Scientist: The target is an Hpt domain-containing protein from Kordiimonadales.

Target sequence: MMTDVPTFDPDPFERIKADVGEETARVLMASFRAEVEDALEALFAHHDGGNWALLDVESHALKSTARTFGALALGEAAERVEKEAEAGGVSEEAMAMLRETIIATLEATT

Starting nanobody, numbered sequentially: QVQLVESGGGLVQPGGSLRLSCAASRSISRPYIVGWYRQAPGKERESVASHLEGVSAYYADSVKGRFTISRDNAKNTVYLQMNSLKPEDTAVYYCTTLRFGSLTRSWGQGTQVTVSS

A model of the two together, with the target as the first chain:
């Protein structure tokens, strides 16, 4: 499934790389990728359990981290999940979009 | 939030050395990337050196081999040893931290370094 936003905008992270150097930047990216991988498991467990409060909090955090690193599509998918959780329930469609966007984001940051 | 206070700036002749210190209000071990920036009159602020614990330090090409960043985590202090100073190194030097993950940055007030005969 393709989105209307680019998966990844390189500009935010390239500015950080210029400031801290390539080795430190690789560590930051590896940490980001690990957080995204953990979110796949954690957010889906919360959805399966109907725990909208935890889903709200954790999708908000994922949205913020994604945008900081330039992962634009992931930021939008996480925002949709956040908004639906605040409204009292997250659709299967929002979760499917999130899954596909996480996979695309991980592929784009290899 | 990390408060940073620089010291050790001053006037020095070309070829001289200075050691800058930066006292942090709290621990600067991970998750903080520590660093030094400088801003010369009429120029943009530029990264000079940075360090994430467990990773090799980064240096701008203009200072490699002359400047060394270090830290004493027990004292929450960051250092910049500046050797073989040149007039081009004249600037206000700022200590900075970047929090790993959130990428939130804090700045010190700056300390003046003047390299002049």
């Amino acid at each position: 499934m393709m989105t209307d936003v680019p998966t990844f905008d390189p500009d935010p992270f390239e500015r950080i790389k210029a400031d801290v150097g390539e080795e430190t930047a690789r560590v930051l990216m590896a940490s980001f990728r690990a957080e995204v991988e953990d979110a796949l498991e954690a957010l889906f467990a919360h959805h399966d359990g109907g725990n909208w409060a935890l889903l709200d909090v954790e999708s908000h955090a994922l949205k913020s981290t994604a945008r900081t690193f330039g992962a634009l599509a992931l930021g939008e998918a996480a925002e949709r999940v956040e908004k639906e959780a605040e409204a009292g329930g997250v659709s299967e469609e929002a979760m499917a979009m999130l899954r596909e966007t996480i996979i695309a984001t991980l592929e784009a940051t290899t | 939030q990390v408060q940073l206070v620089e010291s050790g700036g001053g006037l020095v002749q070309p070829g001289g050395s200075l050691r800058l210190s930066c006292a942090a209000s709290r621990s600067i071990s991970r998750p903080y990337i520590v660093g030094w920036y400088r801003q010369a009159p009429g120029k943009e602020r530029e990264s000079v050196a940075s360090h994430l614990e467990g990773v090799s330090a980064y240096y701008a090409d203009s200072v490699k081999g002359r400047f060394t960043i270090s830290r004493d985590n027990a004292k929450n202090t960051v250092y910049l040893q500046m050797n073989s100073l040149k007039p081009e190194d004249t600037a206000v030097y700022y200590c900075t931290t970047l929090r790993f993950g959130s990428l939130t940055r804090s700045w010190g007030q700056g300390t003046q370094v003047t390299v002049s005969s």

Every structure and effect here is predicted, and none rests on binding measurements.

Tell me whether S50A/L98N leaves the nanobody binding better or worse than the starting template.

Colleague: Far worse, by prediction, with no reliable pose. The binder's Ser50, in CDR2, hydrogen-bonds to the backbone of target Val20, which Leu98 in CDR3 grazes. Alanine lacks the hydroxyl and asparagine puts a polar group beside a hydrophobic residue, so either could be responsible.

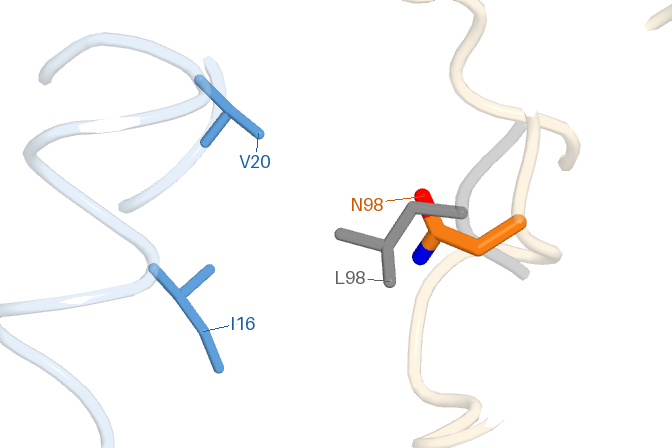
L98N overlaid on the template's pose near target Ile16 and Val20, with the old side chain gray, the new one orange and target residues blue. Here and below, any dashes link polar atoms that lie close in one sampled model; the text goes by what most predictions agree on, which may be fewer bonds.

Scientist: Would Y58K/R105K be a gain or a loss?

Colleague: A large predicted loss, leaving the pose uncertain. The binder's Tyr58, in CDR2, lies against target Asp19, Val20 and Gly21, while Arg105 in CDR3 forms a salt bridge with Asp19. Lysine keeps the charge at 105 but may be a poor substitute for the flat ring at 58.

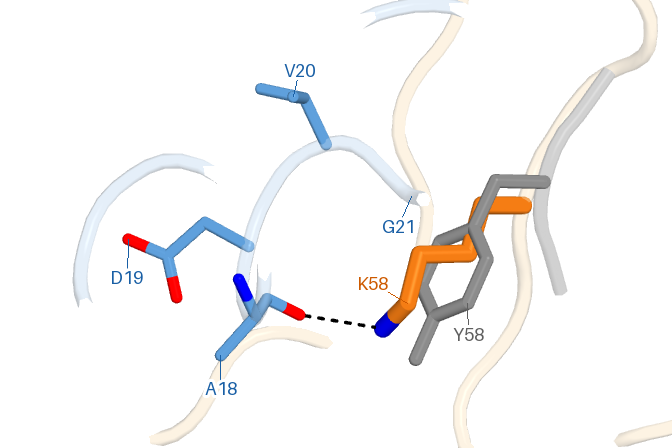
Y58K beside target Ala18, Asp19, Val20 and Gly21.

Scientist: Assess whether V55I/L103T damages binding.

Colleague: It does; predicted binding suffers badly, and no dependable pose emerges. The binder's Val55, in CDR2, rests on target Glu23 and Thr24. Its Leu103, in CDR3, meets target Ile16, Leu28, Thr68 and Phe69, a mostly hydrophobic patch that the smaller, more polar threonine probably covers poorly.

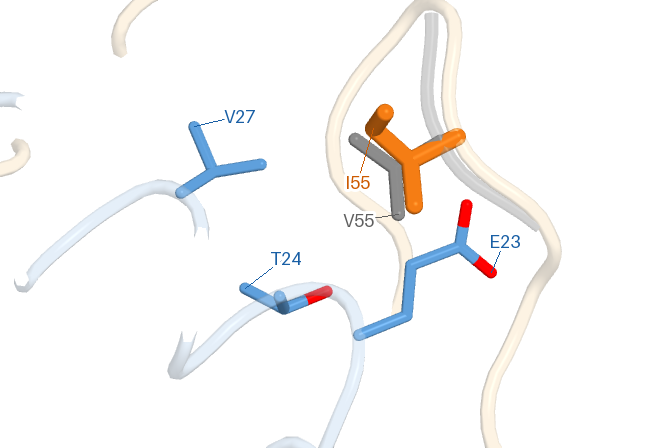
V55I overlaid on the template's pose near target Glu23, Thr24 and Val27.

Scientist: Is V55F/R105K better or worse than the template?

Colleague: Far worse in the prediction, with no trustworthy pose. Phenylalanine may crowd the target helix at Glu23 and Thr24, but lysine could also alter the salt bridge to target Asp19.

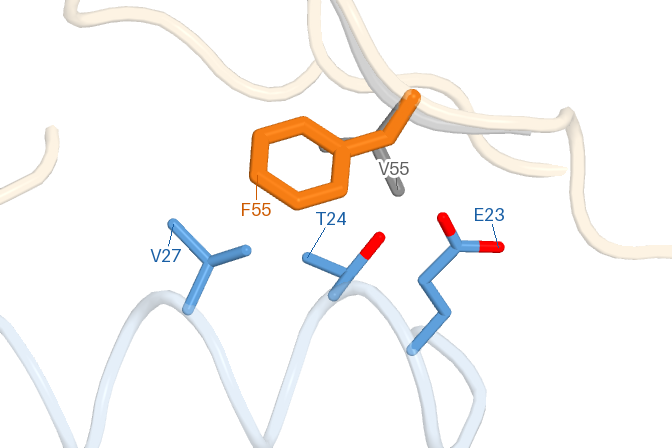
V55F overlaid on the template's pose near target Glu23, Thr24 and Val27.

Scientist: Would L52W/G101V be a gain or a loss?

Colleague: Neither; predicted binding is about equal. In CDR2, Trp52 keeps leucine's contacts with target Thr24 and Val27 and adds Leu28. In CDR3, Val101 rests on target Thr65 and Phe69, where glycine only brushed Phe69. The binder's Phe100 trades target Val27 for Phe69. The extra bulk fits without evident benefit, so the template stays.

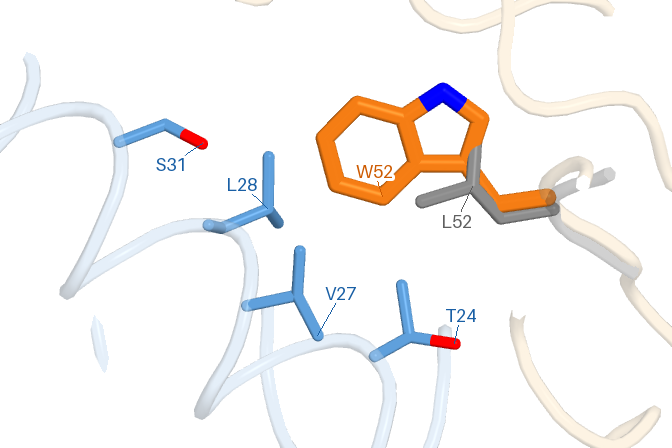
L52W beside target Thr24, Val27, Leu28 and Ser31.

Scientist: Assess whether V55R/R105N damages binding.

Colleague: It does, severely, by prediction, and the pose is unresolved. Arg55 might in principle pair with target Glu23, but it is much longer than the valine that fits there. Asn105 also gives up the charge facing target Asp19.

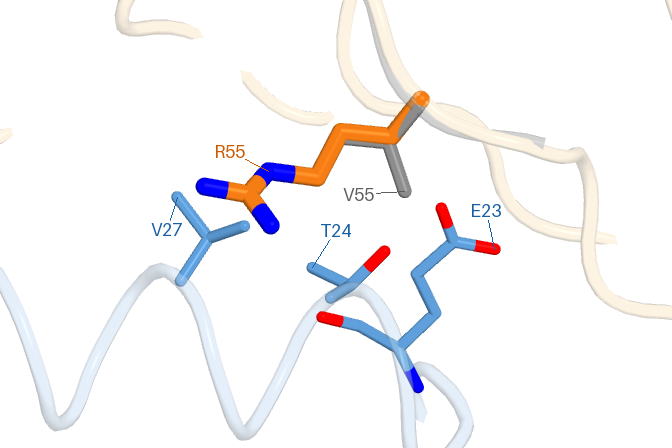
V55R overlaid on the template's pose near target Glu23, Thr24 and Val27.

Scientist: Tell me whether R30K/F100Y is better or worse.

Colleague: Predicted binding is worse, without a reliable pose. The binder's Arg30, in CDR1, only grazes target Val27, whereas Phe100 lies against target Val27, Leu28 and Ser31. Tyrosine's hydroxyl may be awkward on that largely nonpolar surface, though the two substitutions can't be separated.

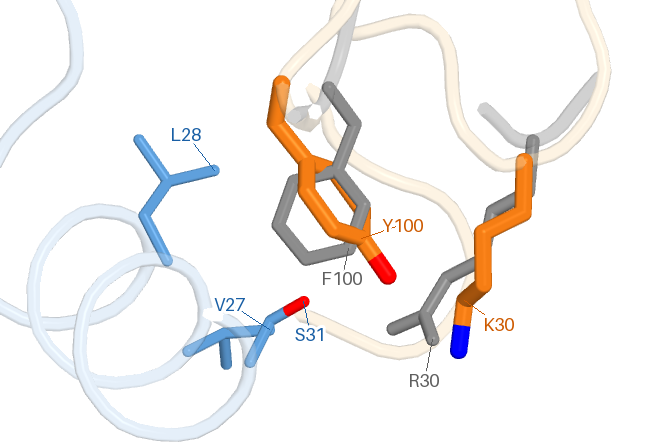
F100Y and R30K with target Val27, Leu28 and Ser31.

Scientist: Would Y58H/G101K be a gain or a loss?

Colleague: A predicted gain, and this becomes the template. His58 keeps a ring against target Val20 and Gly21 but leaves Asp19. Lys101 brushes target Leu28, Ser31, Glu35, Thr68 and Phe69, and the binder's Ser50 loses its hydrogen bond to target Val20. A positive charge near Glu35 may help, but the contacts don't clearly explain the gain.

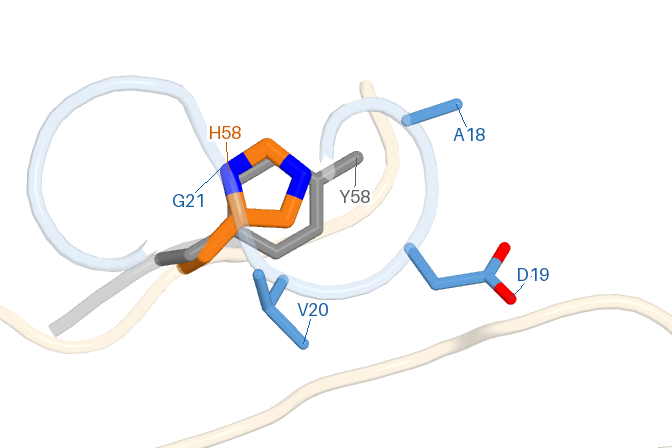
Y58H beside target Ala18, Asp19, Val20 and Gly21.

Scientist: Assess whether S56M/L98P damages binding.

Colleague: It does; predicted binding falls sharply, with no settled pose. The binder's Ser56, in CDR2, now only skims target Glu23, and Leu98 skims target Ile16 and Val20. With so little contact at stake, I suspect proline distorts the base of CDR3, though methionine may contribute.

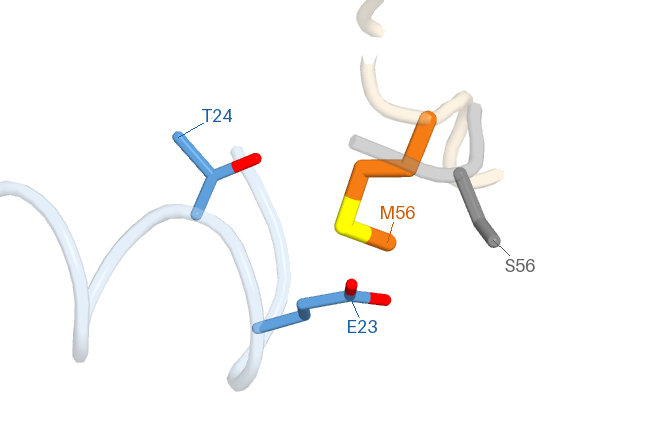
S56M overlaid on the template's pose near target Glu23 and Thr24.

Scientist: Does F100V/R105M leave binding better or worse?

Colleague: Better, by prediction, so both carry forward. Val100 keeps only target Leu28 of phenylalanine's partners. Arg105 was by now hardly touching target Asp19, and Met105 has no steady contact, so that charge appears dispensable. The binder's His58 gains a hydrogen bond to the backbone of target Ala18, while Ile33 in CDR1 loses target Val20. A smaller residue at 100 may let the nanobody settle differently.

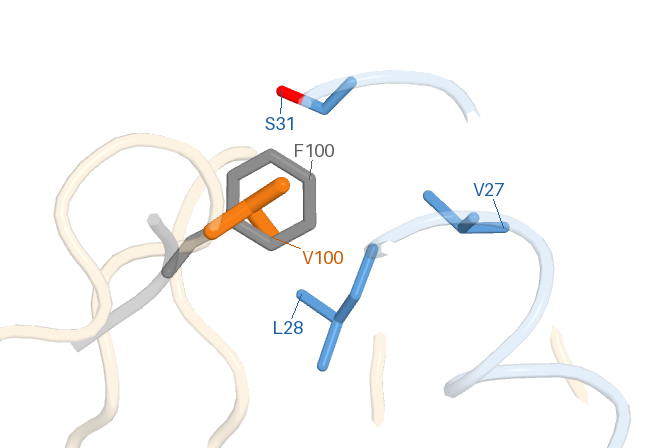
F100V beside target Val27, Leu28 and Ser31.

Scientist: Would L98E/V100F/K101R/L103K be a gain or a loss?

Colleague: A large predicted loss, with no credible pose. Phenylalanine restores the bulk beside target Leu28, and arginine keeps the charge near target Glu35. The likelier trouble is replacing two leucines with charged residues, at 98 near target Val20 and at 103 against target Leu28, Thr68 and Phe69.

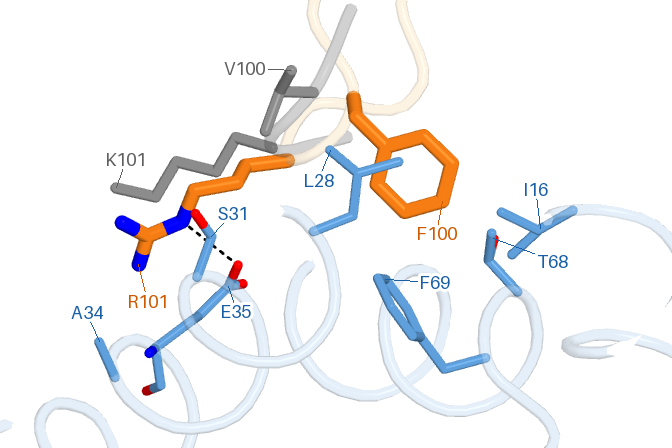
K101R and V100F with target Ile16, Leu28, Ser31, Ala34, Glu35, Thr68 and Phe69.

Scientist: Assess whether S29D/I33V damages binding.

Colleague: It doesn't; predicted binding improves, giving a new template. Both lie in CDR1, where neither residue at 29 makes steady contact. Val33 keeps target Thr24 but releases Leu28, which the binder's Leu98 takes up. Ser50 now rests on target Val20, and Val100's backbone hydrogen-bonds to target Ser31, while Leu103 leaves target Leu28 and Thr68. The shorter side chain at 33 may allow this repacking.

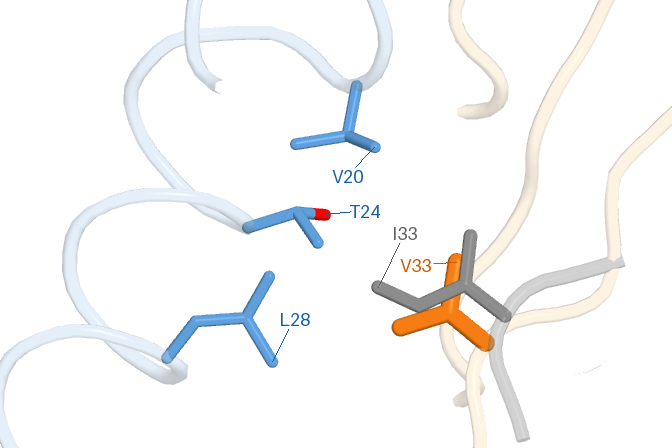
I33V beside target Val20, Thr24 and Leu28.

Scientist: Is A57P/T104R better or worse?

Colleague: Neither; predicted binding looks about equal, and the template stays. Position 57 in CDR2 and position 104 in CDR3 have no steady target contact before or after, which may explain the tolerance. The binder's Val100 loses target Leu28 without apparent cost.

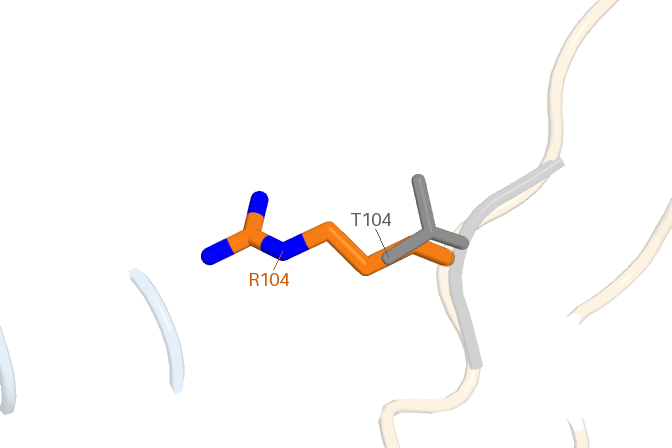
T104R, with no target residue close enough to draw.

Scientist: Would V33A/L52P/V55T/L103N be a gain or a loss?

Colleague: A heavy predicted loss, and the pose is undetermined. The binder's Val33, Leu52 and Val55 together cover target Glu23, Thr24 and Val27, while Leu103 now sits on target Ser31, Phe32 and Phe69. Each replacement is smaller or more polar, so the damage may be spread among them.

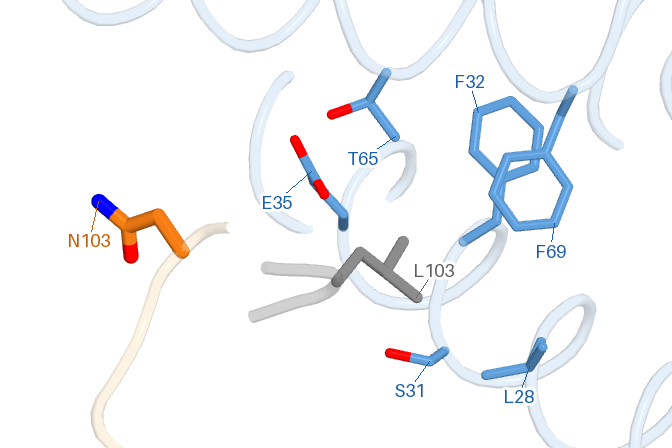
L103N overlaid on the template's pose near target Leu28, Ser31, Phe32, Glu35, Thr65 and Phe69.

Scientist: Assess whether V33T/L103K damages binding.

Colleague: It does; predicted binding suffers greatly. Yet Lys103 keeps leucine's partners and adds contact with target Thr65, a hydrogen bond to Ser31 and a salt bridge with Glu35. Meanwhile Thr33 only brushes target Thr24, and the binder's Ser50 loses its hydrogen bond to the backbone of target Asp19. The new bonds may not repay those losses or the cost of placing a charge beside two phenylalanines.

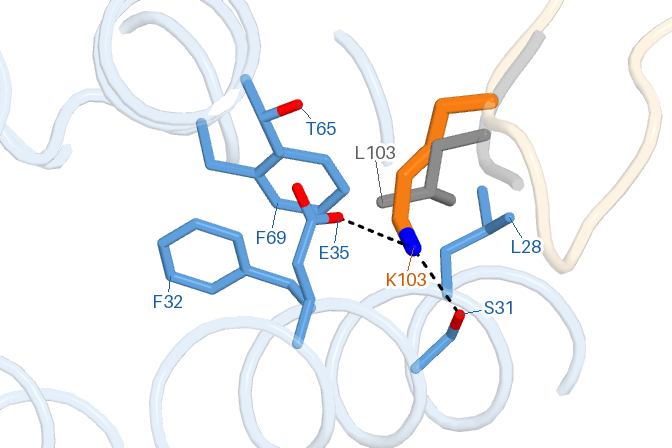
L103K beside target Leu28, Ser31, Phe32, Glu35, Thr65 and Phe69.

Scientist: Tell me whether S50E/L103V is better or worse.

Colleague: Far worse, by prediction, with no convincing pose. Glutamate replaces the hydroxyl that bonds to target Asp19's backbone and brings a negative charge near that acidic residue. Val103 remains hydrophobic but may be too short to reach target Phe32 and Phe69.

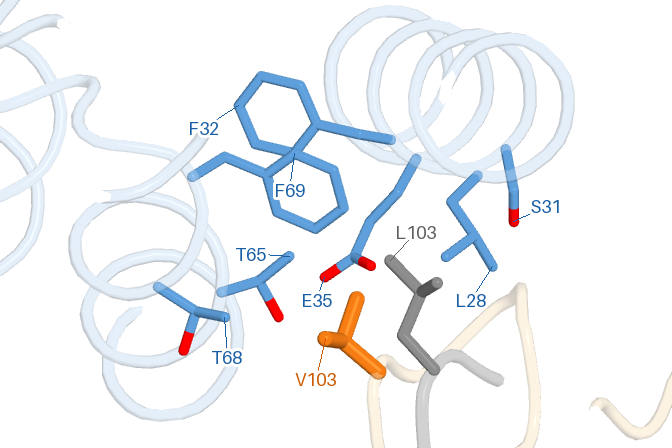
L103V overlaid on the template's pose near target Leu28, Ser31, Phe32, Glu35, Thr65, Thr68 and Phe69.

Scientist: Would V55L/V100K be a gain or a loss?

Colleague: A predicted loss. Leu55 extends from target Glu23 to Thr24 and Val27, but Lys100 keeps neither the Leu28 contact nor the backbone bond to Ser31. The binder's Tyr32 picks up both those target residues, and its Leu52 reaches Leu28. However, its Val33 leaves target Thr24, and Ser50 leaves target Asp19 and Val20. This suggests a shift into a less favorable position.

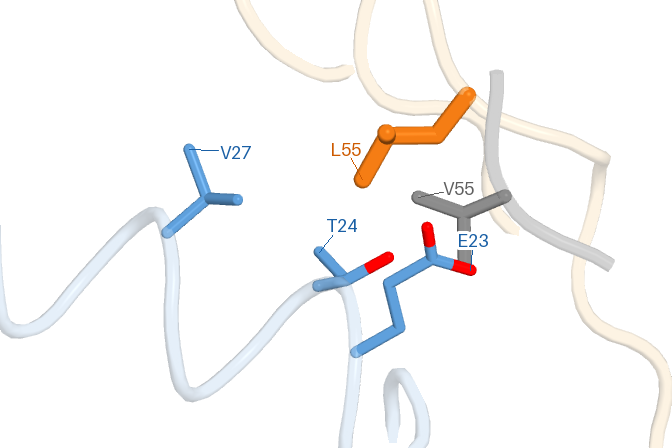
V55L beside target Glu23, Thr24 and Val27.

Scientist: Assess whether S56P/R99N/K101Q/T104R damages binding.

Colleague: It doesn't; predicted binding improves, and all four are kept. Pro56 brushes target Glu23, where serine had no steady contact, and Gln101 skims target Ser31 as lysine did. CDR3 positions 99 and 104 remain without steady contact, and Val100 loses target Leu28. These contacts don't explain the gain, though proline might stiffen CDR2.

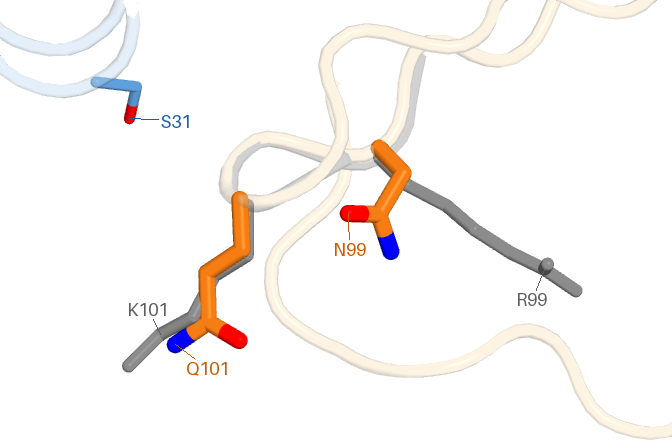
K101Q and R99N with target Ser31.

Scientist: Which design is best overall?

Colleague: That one, which has a confidently modelled interface and is predicted to bind far better than the start. It carries S29D/I33V/S56P/Y58H/R99N/F100V/G101Q/T104R/R105M.

Final sequence: QVQLVESGGGLVQPGGSLRLSCAASRSIDRPYVVGWYRQAPGKERESVASHLEGVPAHYADSVKGRFTISRDNAKNTVYLQMNSLKPEDTAVYYCTTLNVQSLRMSWGQGTQVTVSS

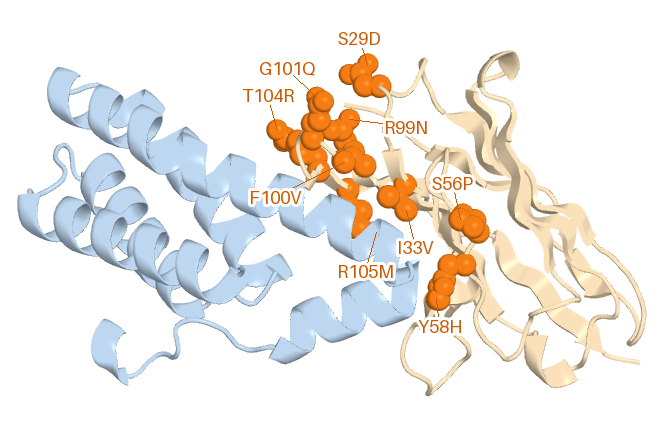
The final complex, with the target pale blue, the binder pale orange and side chains that differ from the start as orange spheres.

Scientist: What does this target want from a binder?

Colleague: The predictions favor small polar groups and rings around target Ala18 to Gly21. The binder's framework Tyr37 hydrogen-bonds to Asp19, Ser47 and Ser50 bond to its backbone, and His58 bonds to Ala18's backbone while covering Val20 and Gly21.

Along the following helix, they favor modest hydrophobic side chains: binder Val55 on target Glu23, Val33 on Thr24, Leu52 on Thr24 and Val27, and Leu98 on Leu28. The binder's Val100 offers a backbone bond to target Ser31, and Leu103 covers Ser31, Phe32 and Phe69.

Every trial replacing binder Ser50, Val55, Leu98 or Leu103 fares worse, although always alongside other substitutions. The predictions therefore favor keeping those residues, and avoiding charge or polarity on the hydrophobic patches even when it offers a salt bridge.